# Reading a minibinder's interface with a carrier domain protein

The starting design is a 94-residue helical minibinder that rests its second and third helices against the target, a carrier domain-containing protein from Eubacteriales.

Starting binder: PTLLEIMEEEYDTLDEILKEVDKEAESEEAKEKVKIKKTRLKAVKEQVDEVREKEEAAEEEGDEELGLSEEEKKRTLRYFRPFMTNFLLTLFSN

Target: MSTNHENRSELTKKVKELLSKVLDIEEDEMQLDTLLFKELAIESAETLEITFRLEQEFSISIGEAEFWNIANLIANEDMIVDGNFTEEAKTLIKENISITDSEIEELHSPFEIYDYISVKDLVDYLEKKLN

The two are predicted to dock like this:
Amino acid sequence: MSTNHENRSELTKKVKELLSKVLDIEEDEMQLDTLLFKELAIESAETLEITFRLEQEFSISIGEAEFWNIANLIANEDMIVDGNFTEEAKTLIKENISITDSEIEELHSPFEIYDYISVKDLVDYLEKKLN
Amino acid sequence: PTLLEIMEEEYDTLDEILKEVDKEAESEEAKEKVKIKKTRLKAVKEQVDEVREKEEAAEEEGDEELGLSEEEKKRTLRYFRPFMTNFLLTLFSN
Repeated sequence: MSTNHENRSELTKKVKELLSKVLDIEEDEMQLDTLLFKELAIESAETLEITFRLEQEFSISIGEAEFWNIANLIANEDMIVDGNFTEEAKTLIKENISITDSEIEELHSPFEIYDYISVKDLVDYLEKKLN
Repeated sequence: PTLLEIMEEEYDTLDEILKEVDKEAESEEAKEKVKIKKTRLKAVKEQVDEVREKEEAAEEEGDEELGLSEEEKKRTLRYFRPFMTNFLLTLFSN
């Protein structure tokens, strides 16, 4: 059963519990706007563990790096022209993370996108995946 | 190992893997995917080159302040490691 409808409040609670266990932190240290890499210091191995646990918890298949790969997707010549993200790149970024146009304009490289990935973005991803 | 040593080793490993993927790409679709990934690898090389230039300047001048601070090294690894992990994974998926 790949789809189990979850209301957003229950989904958020499950995601925070999962992150708490993987990262060994308290749930009250996290809000929806908490940044996964910049504030929770998630390491690469933990992204793999989080993905595996999400697949088990929700009985879904998450493609290799599907949620985590936004920086890779925008690191190419079709997405950056004359030092600026194209409208295609901006659309892709905003489809995956909650970031403003002004914040996108302040990015110096595709690598910096990791500083903007939040708990909310993960919840949003799962909500789309489950519904 | 130093930050630069970590970055250079990971770059070299990925470069070698991509060369093998390139040799095995037969369809036009597979060749186009390799082309995109070569551009991505170029972005990695630019990051490695930036770090190398700073560390070489610090060594040549004998001035540790010309190199990366510990804070800058931590920020660089915060970006670099997940980027490379995700990049590697894409070479085996599509």

On binder helix 2, Thr39 and Arg40 meet the target between Asn72 and Glu77, while Gln47 lies against target Phe111. Helix 3 crosses an aromatic patch formed by target Phe37, Phe111 and Tyr114, with polar links to Ser44, Trp68, Asn72 and Asp115.

The structures and binding effects described here are computed predictions, not measurements. Each candidate makes one change to the baseline, meaning the best design so far, and is compared with it.

## R40K

What does R40K do to binding?

Result: It greatly impairs predicted binding. Binder Arg40, on helix 2, hydrogen-bonds to the backbone of target Asn72 and lies against Asn72 and Ala75. With lysine, the binder cannot be placed reliably. Lysine keeps the positive charge, so arginine's reach and flat guanidinium group probably matter. The baseline stands.

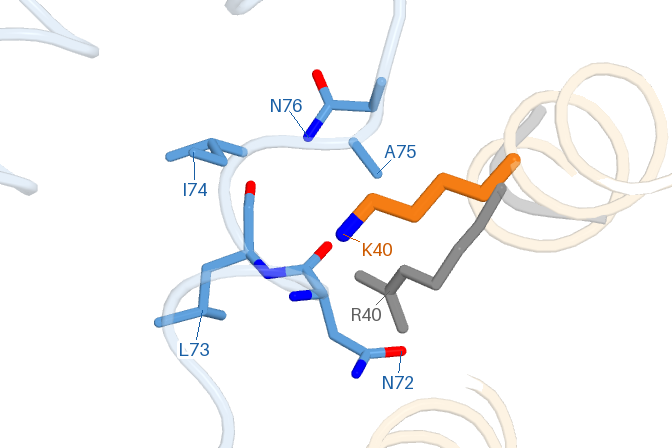
R40K near target Asn72, Ala75 and Asn76, with the old side chain gray, the new one orange and target residues blue. The close-ups each come from a single predicted structure, whose polar contacts are dashed; the text goes by what most predictions agree on, which may be fewer bonds.

## F87Q

What's the verdict on F87Q?

Result: Unfavourable, with much weaker binding predicted. Binder Phe87, on helix 3, only grazes target Asn72, yet glutamine leaves the binding arrangement uncertain. So slight a contact does not explain the loss, though the ring may support the binder's own packing. Phenylalanine stays.

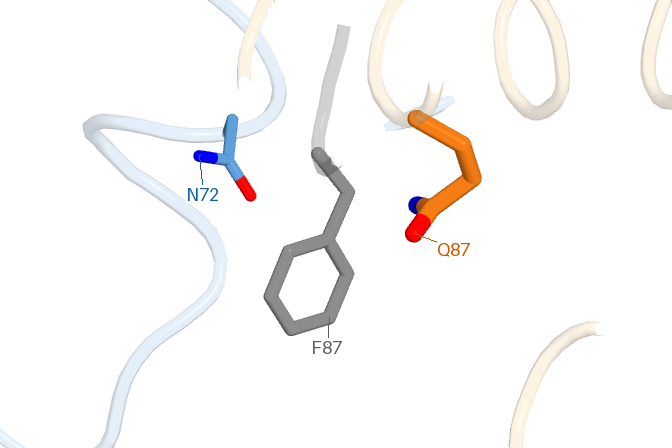
F87Q beside target Asn72.

## N86I

Is the N86I variant a weaker or stronger partner for the target?

Result: Much weaker, the prediction suggests. Binder Asn86, on helix 3, hydrogen-bonds to the backbone of target Trp68. The isoleucine candidate yields no dependable complex. Its side chain cannot make that bond, but this need not be the cause: branching close to the backbone may simply fit badly here. The change is dropped.

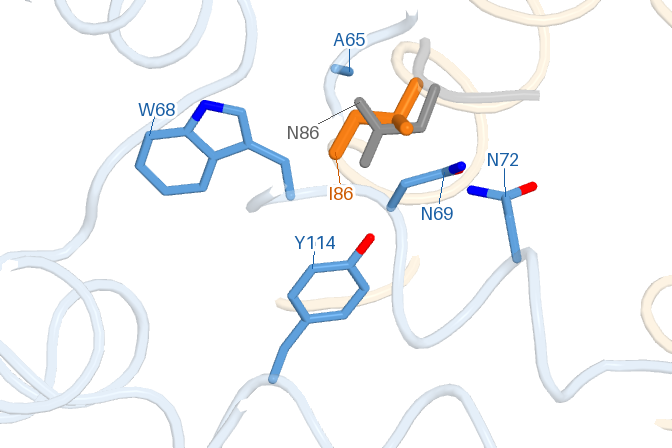
N86I among target Ala65, Trp68, Asn69 and Asn72.

## F92I

How does F92I affect binding?

Result: It leaves predicted binding about the same. Binder position 92 lies in a loop near the C-terminus, where neither phenylalanine nor isoleucine keeps a consistent contact with the target. The baseline retains Phe92.

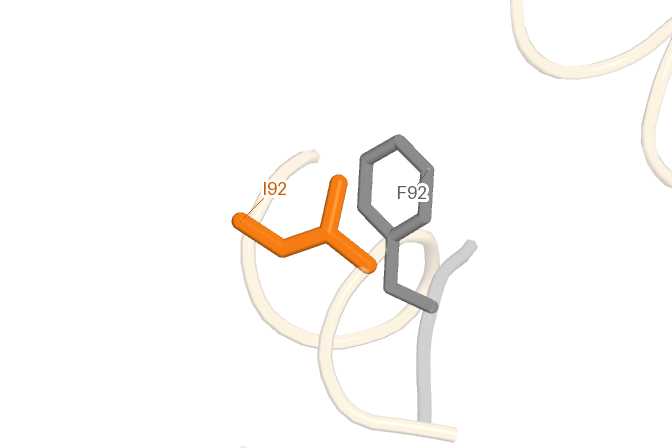
F92I, with no target residue close enough to draw.

## R81H

What's the verdict on R81H?

Result: Unfavourable, with a large fall in computed binding. Binder Arg81, on helix 3, just brushes target Ser44, and histidine leaves no trustworthy placement. That contact hardly accounts for the effect. Lost charge or reduced helix stability could contribute. Arginine remains.

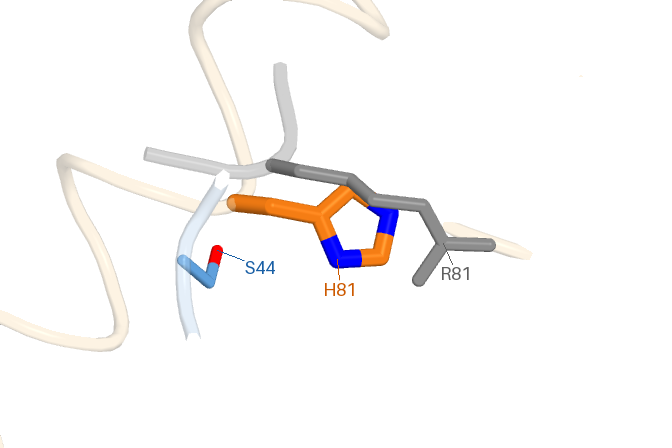
R81H beside target Ser44.

## R78Y

Does R78Y make a weaker or stronger partner?

Result: A far weaker one, as modelled. Binder Arg78, on helix 3, leans against target Phe37. Tyrosine could in principle pair with that ring, but the candidate has no convincing bound arrangement. A flexible, positive side chain may suit this acidic target better than a rigid ring. The baseline holds.

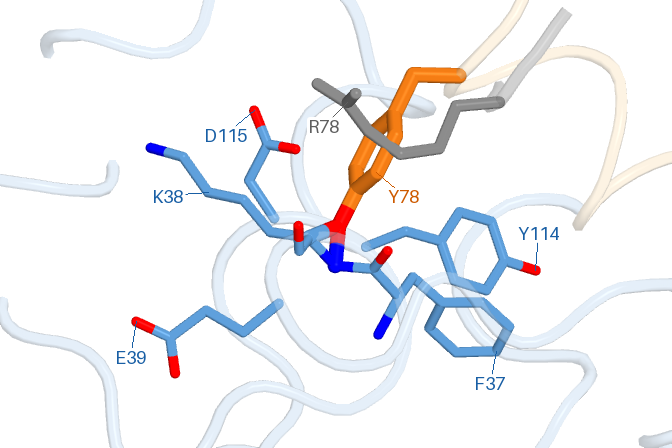
R78Y near target Phe37, Lys38, Glu39 and Asp115.

## R40H

What does R40H do to binding?

Result: It severely impairs predicted binding. Binder Arg40's contacts with target Asn72 and Ala75 give way to an uncertain complex. Histidine is shorter and mostly neutral. Together with lysine, it suggests that reaching the Asn72 backbone takes arginine's length and geometry. Arg40 is kept.

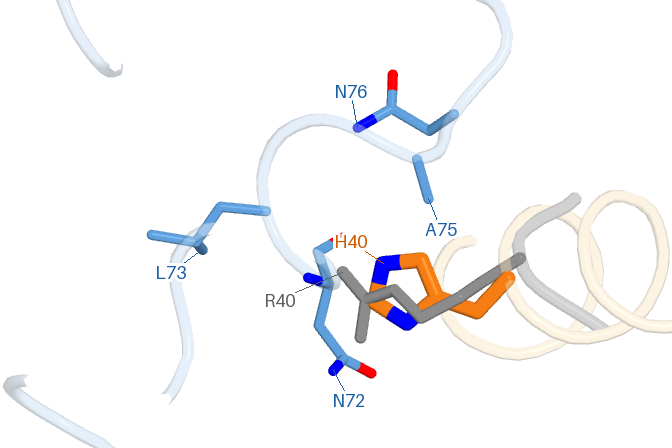
R40H near target Asn72, Leu73, Ala75 and Asn76.

## A43Y

What's the verdict on A43Y?

Result: Favourable: predicted binding improves. Binder Ala43, on helix 2, scarcely reaches target Phe111, whereas tyrosine settles against target Ala75, Ile80 and Pro110. The larger side chain probably covers a nonpolar patch that alanine's methyl group leaves open. A43Y joins the baseline.

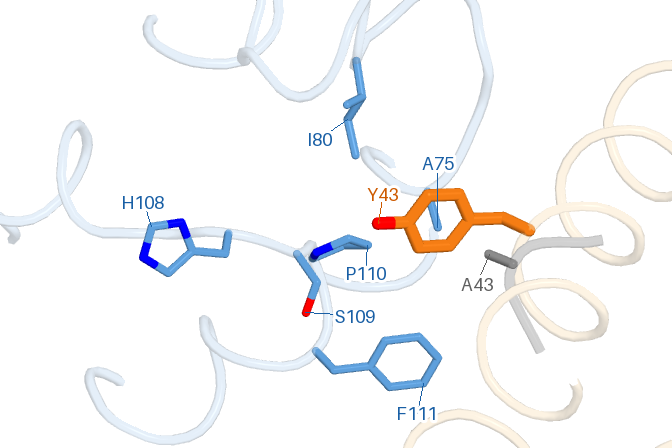
A43Y among target Ala75, Ile80, Pro110 and Phe111.

## L89M

Is the L89M variant a weaker or stronger partner?

Result: Apparently neither, by prediction. Binder Leu89, on helix 3, skims target Leu48 and Ala65, and the more flexible methionine meets both more fully. Closer contact brings no evident advantage here, so leucine stays.

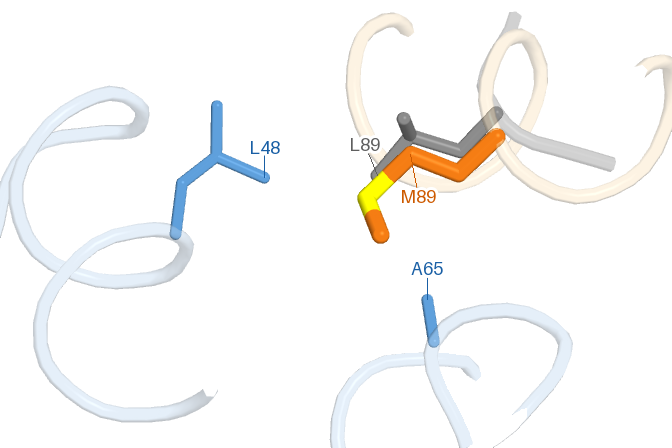
L89M beside target Leu48 and Ala65.

## T39S

How does T39S affect binding?

Result: It greatly enhances predicted binding. Binder Thr39, on helix 2, rests against the target loop residues Asn76 and Glu77. Serine keeps those contacts and adds a hydrogen bond to the Glu77 backbone, perhaps because losing the methyl group lets the hydroxyl orient better. Binder Glu32 also comes close to target Asp78, a potentially repulsive pairing that does not cancel the gain. T39S is carried forward with A43Y.

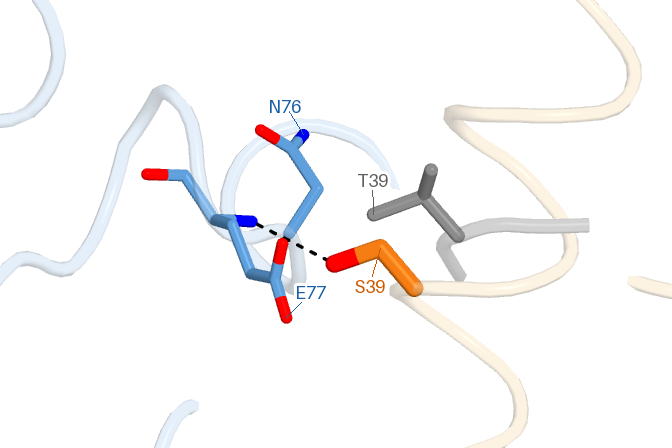
T39S beside target Asn76 and Glu77.

## T2S

What's the verdict on T2S?

Result: Neutral, with computed binding essentially unchanged. Neither threonine nor serine in the binder's N-terminal loop engages the target consistently. Elsewhere, binder Ser39 loses its packing against target Glu77 at no apparent cost. The change is not kept.

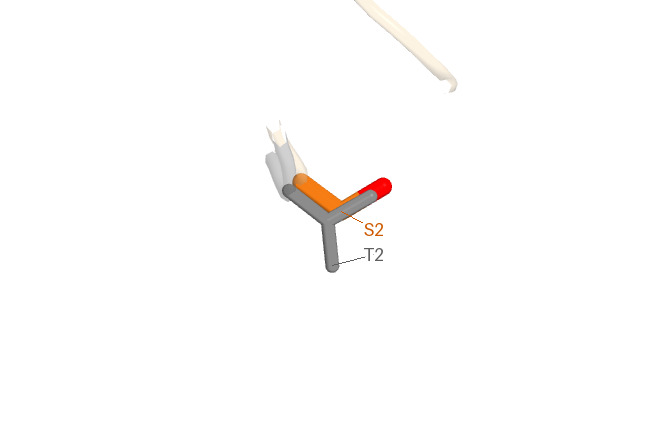
T2S, with no target residue near enough to show.

## S39Y

Does S39Y make a weaker or stronger partner?

Result: Weaker, the prediction indicates. Tyrosine at binder position 39 touches target Ala75 as well as Asn76 and Glu77, but lacks serine's hydrogen bond to the Glu77 backbone. Nearby, binder Tyr43 trades target Ala75 for Phe111, binder Phe80 also meets Phe111, and binder Ile36 loses target Asn76. The missing bond and the bulky ring may outweigh any relief as binder Glu32 parts from target Asp78. Ser39 stays.

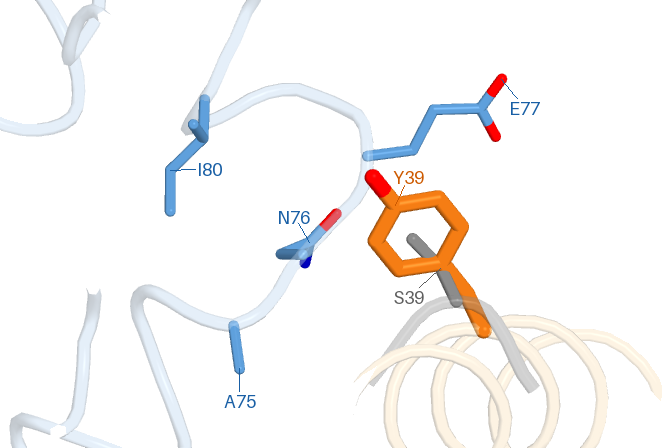
S39Y near target Ala75, Asn76, Glu77 and Ile80.

## F83N

What does F83N do to binding?

Result: It sharply impairs predicted binding. Binder Phe83, on helix 3, nestles among target Ala71, Asn72, Ala75, Phe111 and Tyr114, while its backbone hydrogen-bonds to Asn72 and Tyr114. With asparagine, no reliable complex emerges. A small polar amide probably cannot fill this largely hydrophobic pocket. The baseline is unchanged.

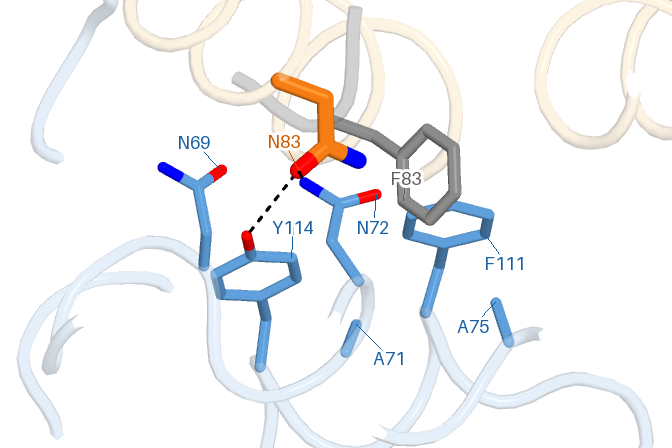
F83N among target Ala71, Asn72, Ala75, Phe111 and Tyr114.

## P82V

What's the verdict on P82V?

Result: Favourable: modelled binding improves greatly. Binder Pro82, on helix 3, contacts target Phe37 and Tyr114, and valine keeps both while adding Ser44. Binder Arg78, Tyr79 and Phe80 gain contacts with target Glu43, Phe37 and Phe111, respectively. The salt bridge from binder Arg75 to target Asp115 disappears, as does the hydrogen bond from binder Thr85 to target Ser44.

Proline lacks the backbone NH used in helical hydrogen bonding, so valine may let the helix seat better while keeping this spot nonpolar. P82V enters the baseline.

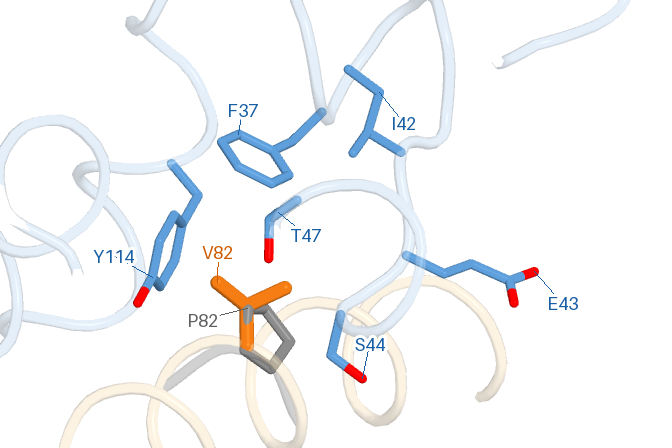
P82V near target Phe37, Ser44 and Tyr114.

## N94H

Is the N94H variant a weaker or stronger partner?

Result: Neither, as far as the prediction shows. At the binder's C-terminus, asparagine brushes target Leu73, while histidine brushes target Asn69. Exchanging one marginal contact for another seems to matter little, and Asn94 remains.

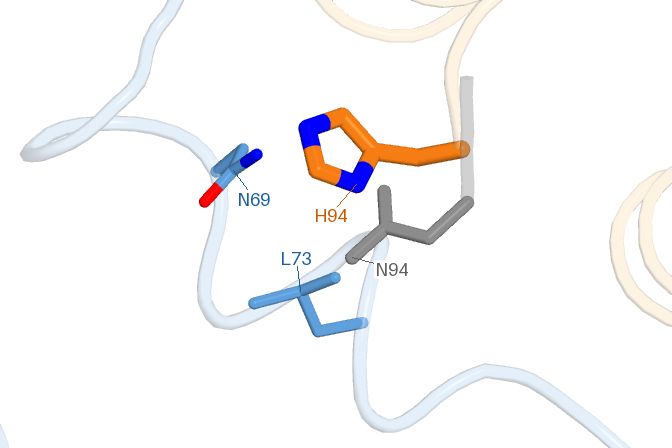
N94H near target Asn69 and Leu73.

## F83Y

How does F83Y affect binding?

Result: It impairs predicted binding. Tyrosine at binder position 83 keeps the same pocket neighbours and the backbone hydrogen bonds to target Asn72 and Tyr114, so the contacts do not explain the decline. The added hydroxyl may be costly to bury without a partner. Phenylalanine is retained.

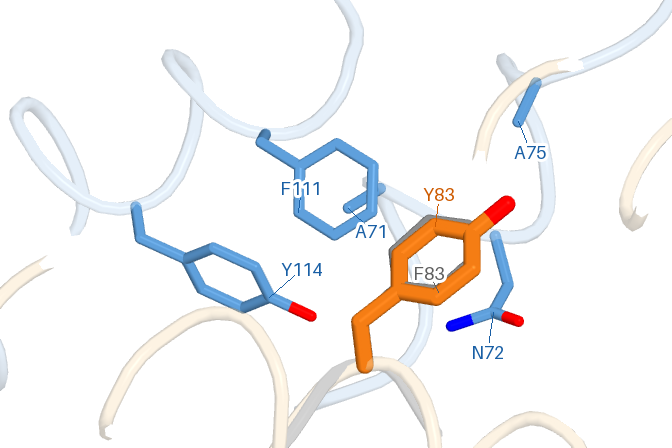
F83Y among target Ala71, Asn72, Ala75, Phe111 and Tyr114.

## Y43Q

What's the verdict on Y43Q?

Result: Neutral, with expected binding about the same. Binder Tyr43 contacts target Ala75, Asn76, Ile80 and Pro110 in this baseline, while glutamine keeps only Ala75 and Ile80. Reaching those residues may therefore matter more than having an aromatic ring. The baseline keeps tyrosine.

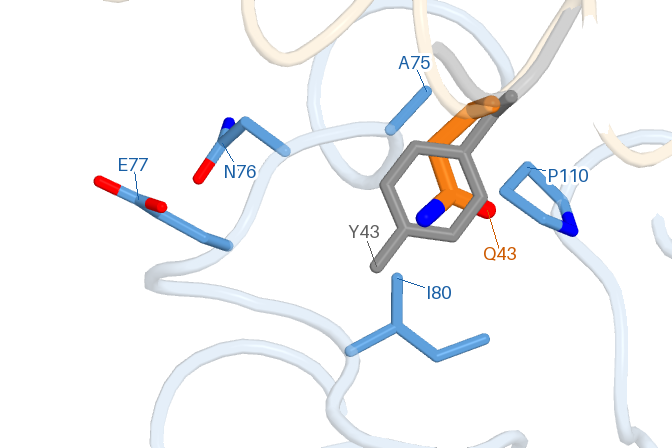
Y43Q near target Ala75, Asn76, Ile80 and Pro110.

## N86F

Does N86F make a weaker or stronger partner?

Result: Apparently neither, as computed. Binder Asn86 lies against target Ala65 and Trp68 and hydrogen-bonds to the Trp68 backbone. Phenylalanine gives up the bond but keeps both neighbours and extends to target Thr47 and Leu48. Wider packing may repay the loss in a way that the shorter, branched isoleucine cannot, although those candidates come from different baselines. Asn86 stays.

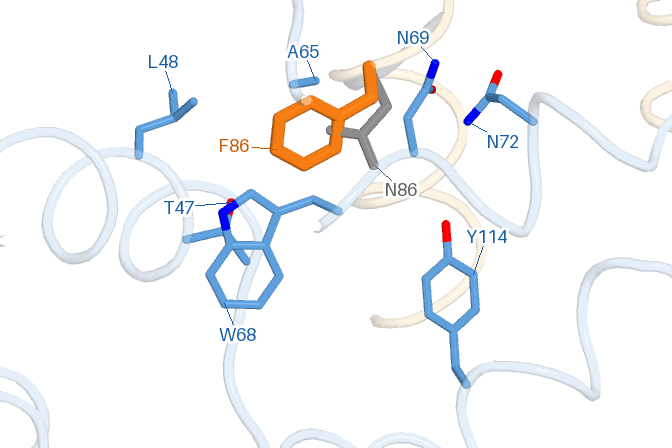
N86F among target Thr47, Leu48, Ala65 and Trp68.

## The resulting design

The best design carries T39S/A43Y/P82V. It is predicted to bind far better than the starting design, and its interface is modelled with confidence.

Final binder: PTLLEIMEEEYDTLDEILKEVDKEAESEEAKEKVKIKKSRLKYVKEQVDEVREKEEAAEEEGDEELGLSEEEKKRTLRYFRVFMTNFLLTLFSN

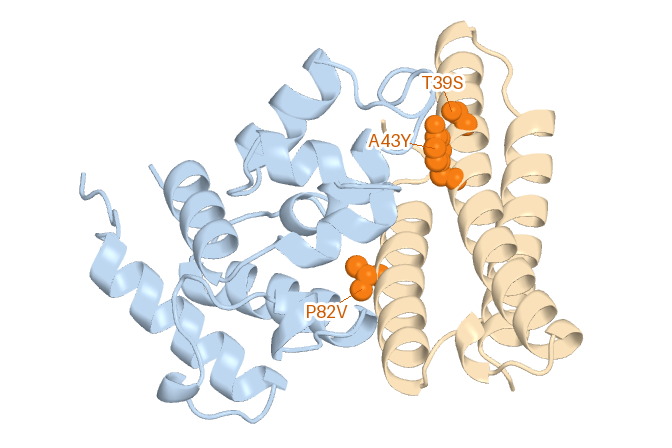
The whole final complex, with the target pale blue, the binder pale orange and the side chains changed by T39S/A43Y/P82V as orange spheres.

## What this target wants from a binder

On binder helix 3, the predictions favour nonpolar side chains against the target's aromatic patch. Phe83 fills the pocket beside target Phe111 and Tyr114, and valine suits position 82 better than proline. Around them, binder Arg78 bonds to the backbone of target Phe37, and binder Tyr79, which no candidate changes, bonds to target Asp115. Binder position 86 accepts either a hydrogen-bonding asparagine or a broadly packing phenylalanine.

On binder helix 2, they favour side chains that bond to the target's backbone: a small serine at 39 for target Glu77, and arginine at 40 for target Asn72. Position 43 appears to need enough length to reach target Ala75 and Ile80, which tyrosine and glutamine both provide.

In the binder, the predictions argue against tyrosine at 39, 78 or 83, lysine or histidine at 40, asparagine at 83 and isoleucine at 86. They also favour keeping Arg81 and Phe87 over histidine and glutamine, respectively, despite their slight contacts in the starting design. The changes tried at binder positions 2, 89, 92 and 94 make little predicted difference.